The target is CB1 cannabinoid receptor-interacting protein 1 from Neoheterodontei, or possibly one domain of it.

Target sequence: MIPNLNMSIRIFKVDGATPIHMKPDGKRFQQAFTLKLNKDTDHVMAFNLRPATCIRKLMVNGELHKLELVKGKANDEEMDGRTYRTLFTTKGFELTKSGKRREILILIELENGVYMKVTLQCKVYAPGDKSHAQWGDKLSMIDMNCSLDPAHNYITILKEKYL

Starting nanobody, numbered sequentially along the chain: EVQLVESGGGLVQPGGSLRLSCAASGFLFILFAMSWVRQAPGKGLEWIGRILISGDTSYNPSLKSLVTISRDNSKNTLYLQMNSLRAEDTATYYCARSDVPDDEARDGPDDLGYWGQGTTVTVSS

Co-folded model of the target and the binder:
Amino acid sequence: MIPNLNMSIRIFKVDGATPIHMKPDGKRFQQAFTLKLNKDTDHVMAFNLRPATCIRKLMVNGELHKLELVKGKANDEEMDGRTYRTLFTTKGFELTKSGKRREILILIELENGVYMKVTLQCKVYAPGDKSHAQWGDKLSMIDMNCSLDPAHNYITILKEKYL
Amino acid sequence: EVQLVESGGGLVQPGGSLRLSCAASGFLFILFAMSWVRQAPGKGLEWIGRILISGDTSYNPSLKSLVTISRDNSKNTLYLQMNSLRAEDTATYYCARSDVPDDEARDGPDDLGYWGQGTTVTVSS
């Protein structure tokens, strides 16, 4: 039995390295929190995996994304974890209509044929909107405690926290 | 494969200005902090400065009045503008990529994992 995996996701705008915002949505939608995004905006999406685990392939909304492995300082221990970053863009996204939400489906292939699925919920605002898109809490990270299902070679998310 | 290619070096007169370029390929340039480092003949490495993903810059205090670092993410290019050049600015100038996240990047060359081959600047009458 492979031990539990902790994975965190960070998302922030490339410009100014500024955080995105989020709001709780209660039980009205599939996810408890909604990420607030601006259209036509480039983001860093970062994945930290503890213990250090290789990502083989990343798909976001069905599109293959190039991953960049990020190392810590030269003297950091290998057991601290492994961090990957990708460019996530909202270019081509449509504005989200009032009362609606959209999903961002993240499919992650790990080593040994193991897969993980993360579904994020978001609302897309006009480019440069600072009134509605910045209302709510700043997102620091989405932290997930996960376990491997060896019978089916996929990761189950046991607990997630929006921080 | 990660590649960094510096250009724009050459002979320049004292007091002149020069802009160096570094063309990046083989990686997502927009996701990395970048630095310039130089090495004068017979001397050790001297870190010039860095520019973060955010666009924020930090410079070697002894050089900050003479240099400006900028980046153009649409062209995958890092720039070093040097002004009021002196003979002691004669060196090979290297472009380098930081391998740590912005919030862990520190001044100096310790975090730099990939380096270009350099471009030579000679300041001489």

All structures here are computed rather than measured, as is every call on whether a mutation strengthens, weakens or preserves binding.

Trial 1 is D99→Y, in the nanobody's CDR3. In the starting design, D99 makes a backbone-to-backbone hydrogen bond with K71, which sits in a loop of the target. The predicted binding verdict for D99→Y: worsened. The variant has no reliably modeled pose, so there are no tyrosine contacts to interpret. A backbone bond needs no particular side chain in principle, but trading a small acid for a bulky neutral ring near a lysine may cost electrostatic attraction or crowd the loop. The starting design remains the running best.

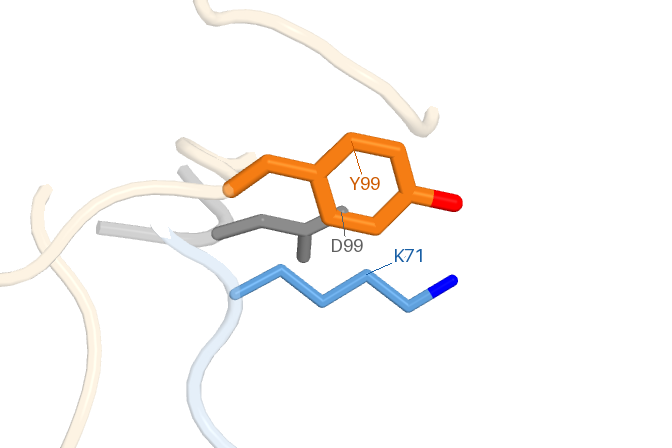
D99→Y beside target K71, with the old side chain in gray, the new one in orange and target residues in blue. Throughout, dashed lines are the polar contacts of just the one model drawn; the text follows the consensus of the predictions, so the two can differ.

Trial 2 is P101→L, also in CDR3, where the proline rests against target V70. Predicted binding by the P101→L variant far surpasses that of the running best. The leucine lies against F12 and R85, both on target strands. Other binder residues adjust too: L31 picks up target L87, F32 picks up R85 and I53 picks up V14, while I30 lets go of L87. Leucine probably suits the surface formed by a phenyl ring and the aliphatic part of an arginine, and removing proline may also free the loop to settle differently. P101→L is carried forward.

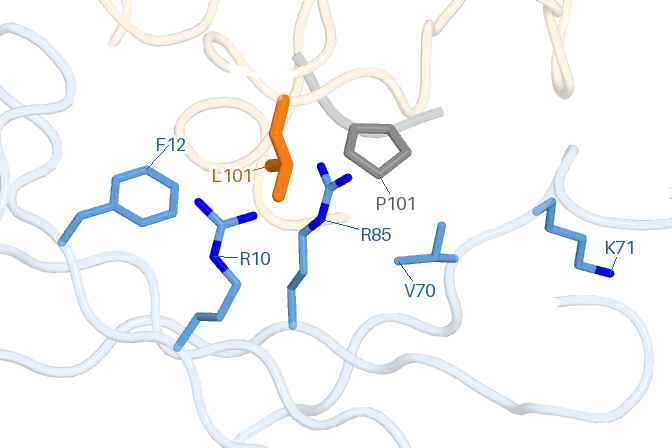
P101→L with target R10, F12, V70, K71 and R85.

Trial 3, L101→F, puts an aromatic ring in place of the leucine that touches target F12 and R85. The L101→F variant's predicted affinity is lower than that of the running best. The phenylalanine keeps both partners and adds target R10 and A46. Elsewhere, binder E104 gains a salt bridge to R10, binder I30 regains L87, and binder I53 loses a contact with target V44. The added contacts don't explain the drop, though a rigid ring may fit this spot less comfortably than a branched aliphatic chain. L101 stays.

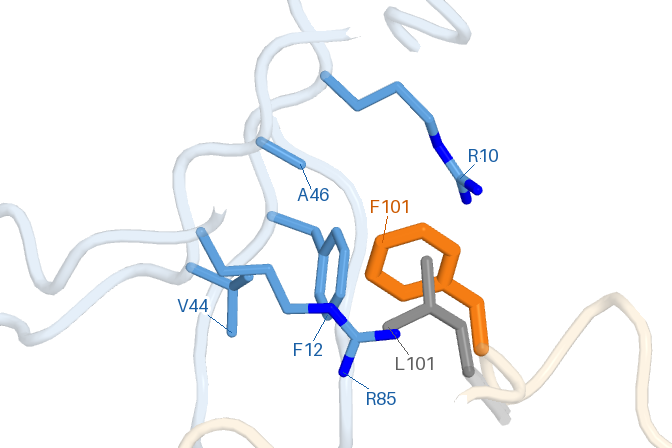
L101→F with target R10, F12, V44, A46 and R85.

Trial 4 is D99→E. In the running best, D99 lies against target V70 and K71, hydrogen bonds to the K71 backbone, and uses its own backbone to bond to target R85. The modeled complex suggests that D99→E tightens binding relative to the running best. Glutamate keeps those hydrogen bonds and the K71 packing but gives up V70, and binder L101 now reaches target R10. The extra methylene plausibly lets the acid hold on to K71 while the rest of CDR3 sits more easily against the strands. D99→E joins P101→L in the running best.

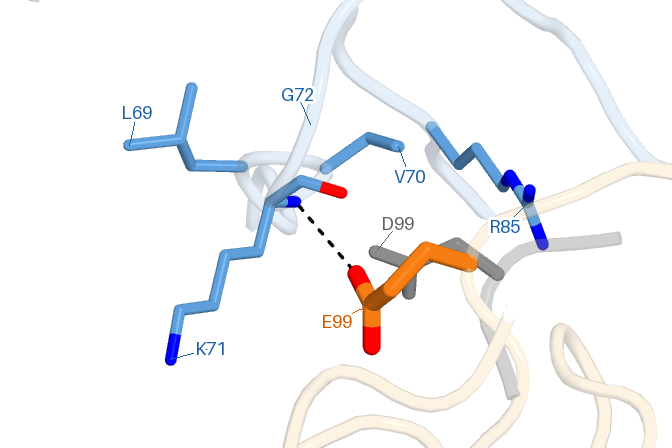
D99→E with target L69, V70, K71, G72 and R85.

Trial 5, Y114→A, trims the tyrosine at the far end of CDR3, which leans on target K71. When it comes to Y114→A, predicted binding gets much worse. Alanine makes no lasting contact with the target, and its neighbor G113 loses a backbone hydrogen bond to K71. Aromatic rings pack well along lysine side chains, so this one likely contributes directly and also helps position the adjacent backbone. The tyrosine is kept.

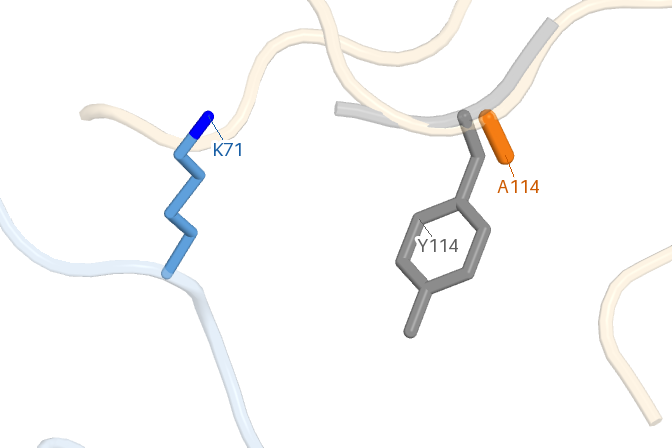
Y114→A beside target K71.

Trial 6 moves to CDR1 with L31→E. The leucine nestles among target strand residues V44, R85, T86 and L87, and its backbone hydrogen bonds to R85. Following L31→E, the nanobody is expected to bind far more weakly than the running best. No trustworthy pose emerges for the variant. A nearby arginine might look inviting for an acid, but V44 and L87 give this patch a nonpolar character, and burying a charge there is probably expensive. L31 stays.

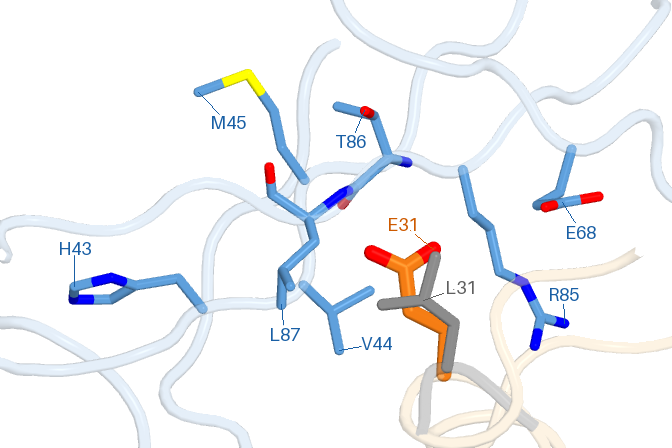
L31→E laid onto the earlier design's pose, with target residues including V44, R85, T86 and L87.

Trial 7 is F32→L, at the next CDR1 position, where the ring contacts target E68 and R85. The computed binding verdict for F32→L: greatly worsened. The variant cannot be placed on the target with confidence, so any explanation is tentative. Leucine is still hydrophobic, which suggests that the size or flat face of the ring matters against these long side chains. F32 is retained.

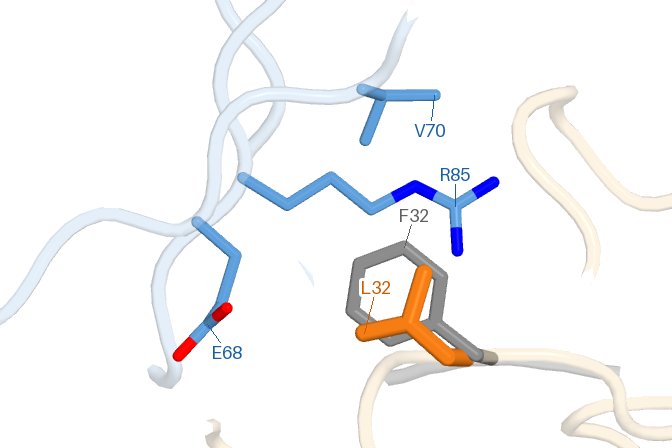
F32→L with target E68, V70 and R85.

Trial 8, L101→P, restores the starting proline, now alongside E99. The leucine it replaces touches target R10, F12 and R85. Predicted binding by the L101→P variant trails far behind that of the running best. There is no dependable pose to inspect, but the result mirrors trial 2 and suggests that E99 cannot make up for losing the leucine. The running best is unchanged.

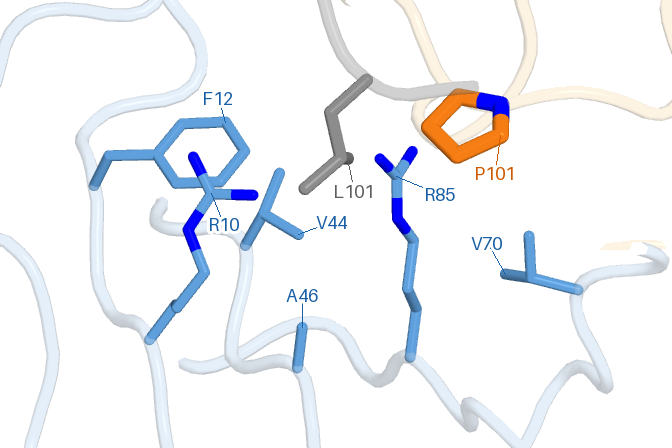
L101→P with target R10, F12, V44, A46, V70 and R85.

Trial 9 is L28→I in CDR1. L28 sits against target loop residues K66 and E68, with a hydrogen bond from its backbone to E68. Compared with the running best, the L28→I variant's modeled affinity is higher. Isoleucine has the same partners and the same hydrogen bond, so the contacts don't account for the gain. One possibility is that branching closer to the backbone steadies this stretch of CDR1. L28→I is carried forward with D99→E and P101→L.

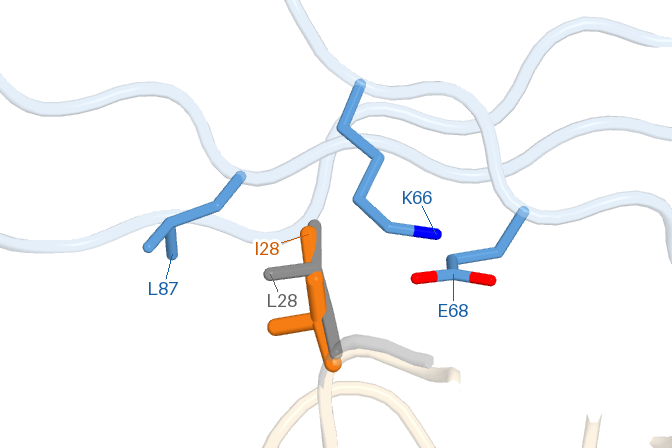
L28→I with target K66, E68 and L87.

Trial 10 is S54→N in CDR2, where the serine tucks against G16 and A17 of a target loop. The modeled complex suggests that S54→N loosens binding considerably versus the running best. Asparagine keeps G16 but not A17. Binder L101 also loses target R10, while binder I53 and D111 gain contacts with target V14 and K73, respectively. A close approach to glycine and alanine may leave little room, so the larger amide could be nudging the whole nanobody. S54 stays.

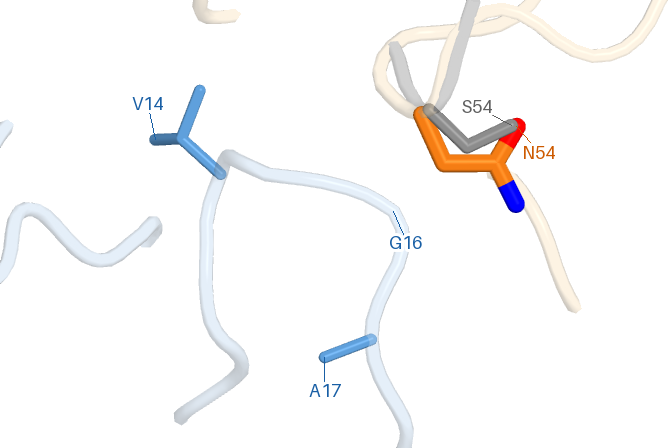
S54→N with target V14, G16 and A17.

Trial 11, D102→N, neutralizes a CDR3 aspartate that only grazes target A17. With D102→N, computed binding to the target gets worse. The asparagine actually sits more fully against A17, so lost packing is not an obvious cause. Since the two side chains are nearly the same shape, the charge may be what counts, either by attracting basic target residues or by supporting the CDR3 conformation. The mutation is dropped.

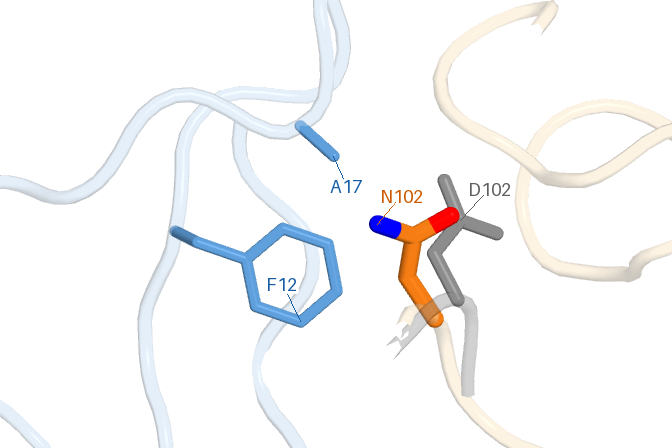
D102→N with target F12 and A17.

Trial 12 is Y114→L, replacing the CDR3 ring that rests on target K71 with a branched aliphatic chain. Following Y114→L, the nanobody is predicted to bind much more weakly than the running best. Leucine only brushes K71. Taken with the alanine result, this suggests that hydrophobicity alone is not enough and that the lysine needs the reach or aromatic face of tyrosine. Y114 remains.

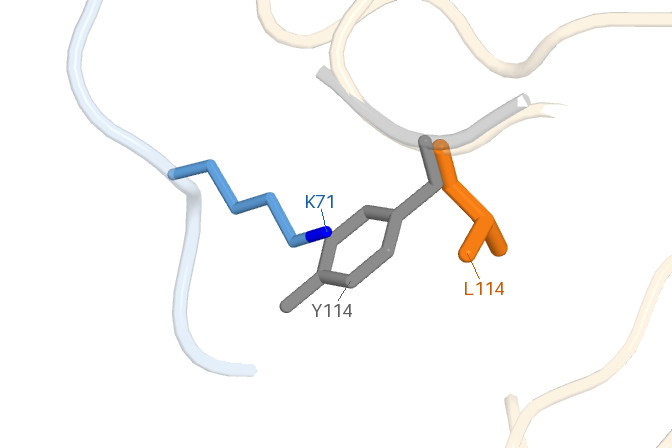
Y114→L beside target K71.

Trial 13 is D102→P, again at the CDR3 aspartate that makes glancing contact with target A17. The predicted binding verdict for D102→P: sharply worsened. The proline and its neighbor D103 both come to lie on target F12, and binder I53 gains target V14. Meanwhile, binder I30 loses V14 and binder S54 loses A17. Proline removes the charge just as asparagine does, and its constrained backbone may add to the cost by reshaping the loop and disturbing the other CDRs. D102 is kept.

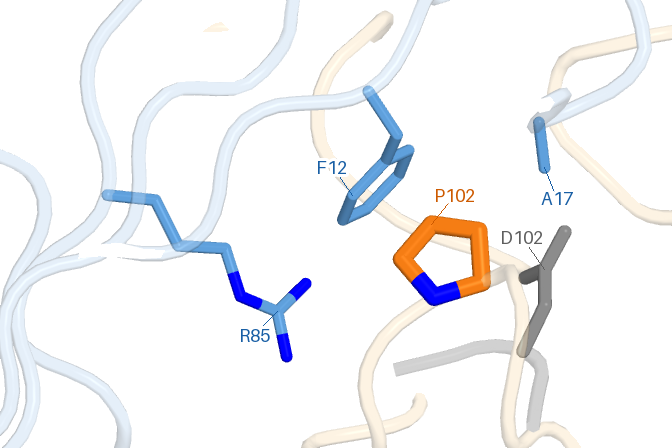
D102→P with target F12, A17 and R85.

Trial 14, F32→Y, adds a hydroxyl to the CDR1 ring that lies against target E68 and R85. The F32→Y variant's computed affinity is lower than that of the running best. Tyrosine still touches R85, but it hydrogen bonds to E68 instead of packing against it, and binder I30 loses target L87. The new bond may not repay the lost packing and the cost of stripping water from polar groups. The penalty is milder than with leucine, which fits a preference for a ring here. F32 stays.

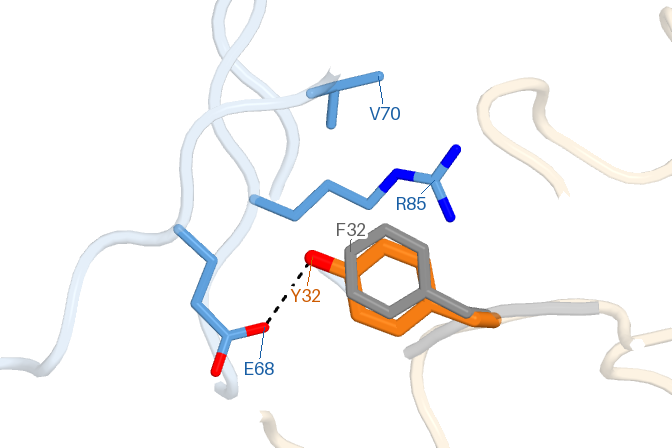
F32→Y with target E68, V70 and R85.

Trial 15 is S98→G, at a CDR3 serine with no consistent target contact. The modeled complex suggests that S98→G leaves binding about the same as in the running best. Glycine makes only marginal contact with target R85. The serine side chain apparently contributes little to the interface, and the added flexibility brings no clear benefit. The running best keeps S98.

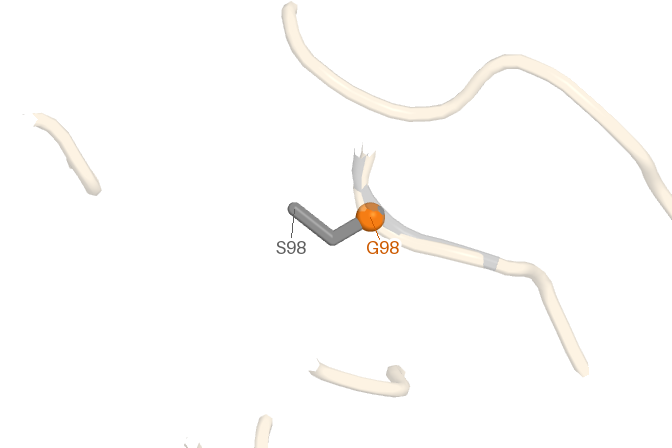
S98→G, with no target residue close enough to be drawn.

Trial 16 applies L101→P to the design that now includes I28, removing the leucine that contacts target R10, F12 and R85. When it comes to L101→P in this background, predicted binding gets far worse. As in trial 8, the variant has no convincing pose, and lost leucine packing or a restricted backbone is again the likely cause. L101 is retained.

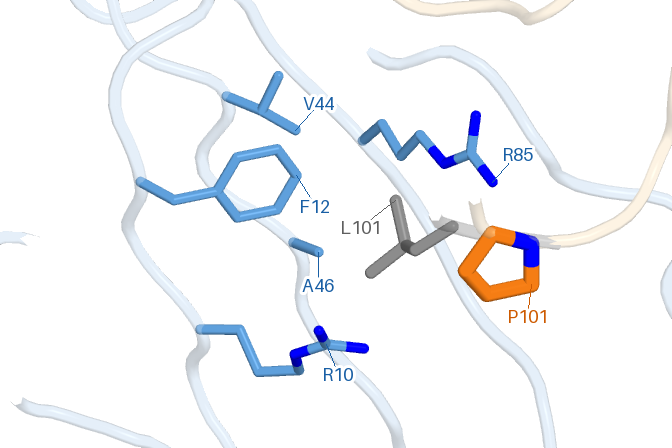
L101→P with target R10, F12, V44, A46 and R85.

The best design in the series is L28→I/D99→E/P101→L. It has a confidently modeled interface and is predicted to bind far better than the starting nanobody.

Final sequence: EVQLVESGGGLVQPGGSLRLSCAASGFIFILFAMSWVRQAPGKGLEWIGRILISGDTSYNPSLKSLVTISRDNSKNTLYLQMNSLRAEDTATYYCARSEVLDDEARDGPDDLGYWGQGTTVTVSS

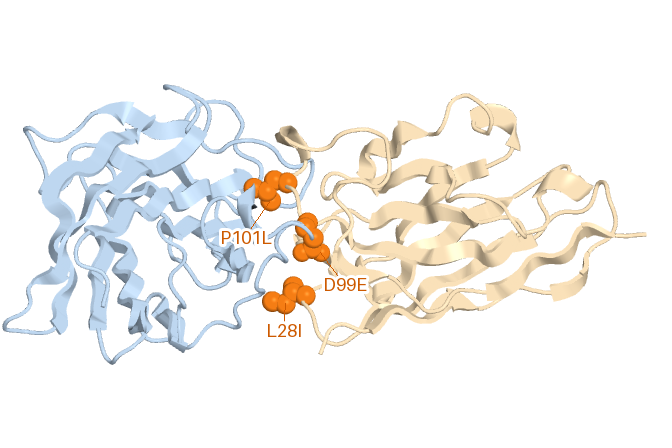
The whole final complex, with the target in pale blue, the binder in pale orange and the side chains of L28→I/D99→E/P101→L as orange spheres.

For this target, the predictions favor a binder that covers the strand surface with well-fitting nonpolar side chains and holds the neighboring loop through packing and hydrogen bonds. On the strands, they favor leucine at binder position 31, against target V44, R85, T86 and L87, and leucine at 101, against target R10, F12 and R85. Phenylalanine is preferred at 32, spanning target E68 and R85. That arginine is a hub, since it also hydrogen bonds to the backbones of binder L31, E99 and V100. Binder I30 covers target V14 and L87, and binder D103 forms a salt bridge with target R10, though neither position is varied in these trials.

Along the target loop from K66 to K71, the predictions favor isoleucine over leucine at binder position 28, glutamate over aspartate at 99, and tyrosine at 114. Binder E99, G113 and Y114 converge on target K71, while binder R97 bonds to the backbone of target L69. Near target G16 and A17, a small serine at 54 and an aspartate at 102 are preferred. Position 98 accepts serine or glycine.

The changes to avoid, by the same predictions, are an acid at 31, leucine or tyrosine at 32, asparagine at 54, tyrosine at 99, proline or phenylalanine at 101, loss of the acid at 102, and loss of the ring at 114. Extra contacts alone are a poor guide, because L101→F, D102→N and F32→Y each add or firm up an interaction and still lower predicted binding.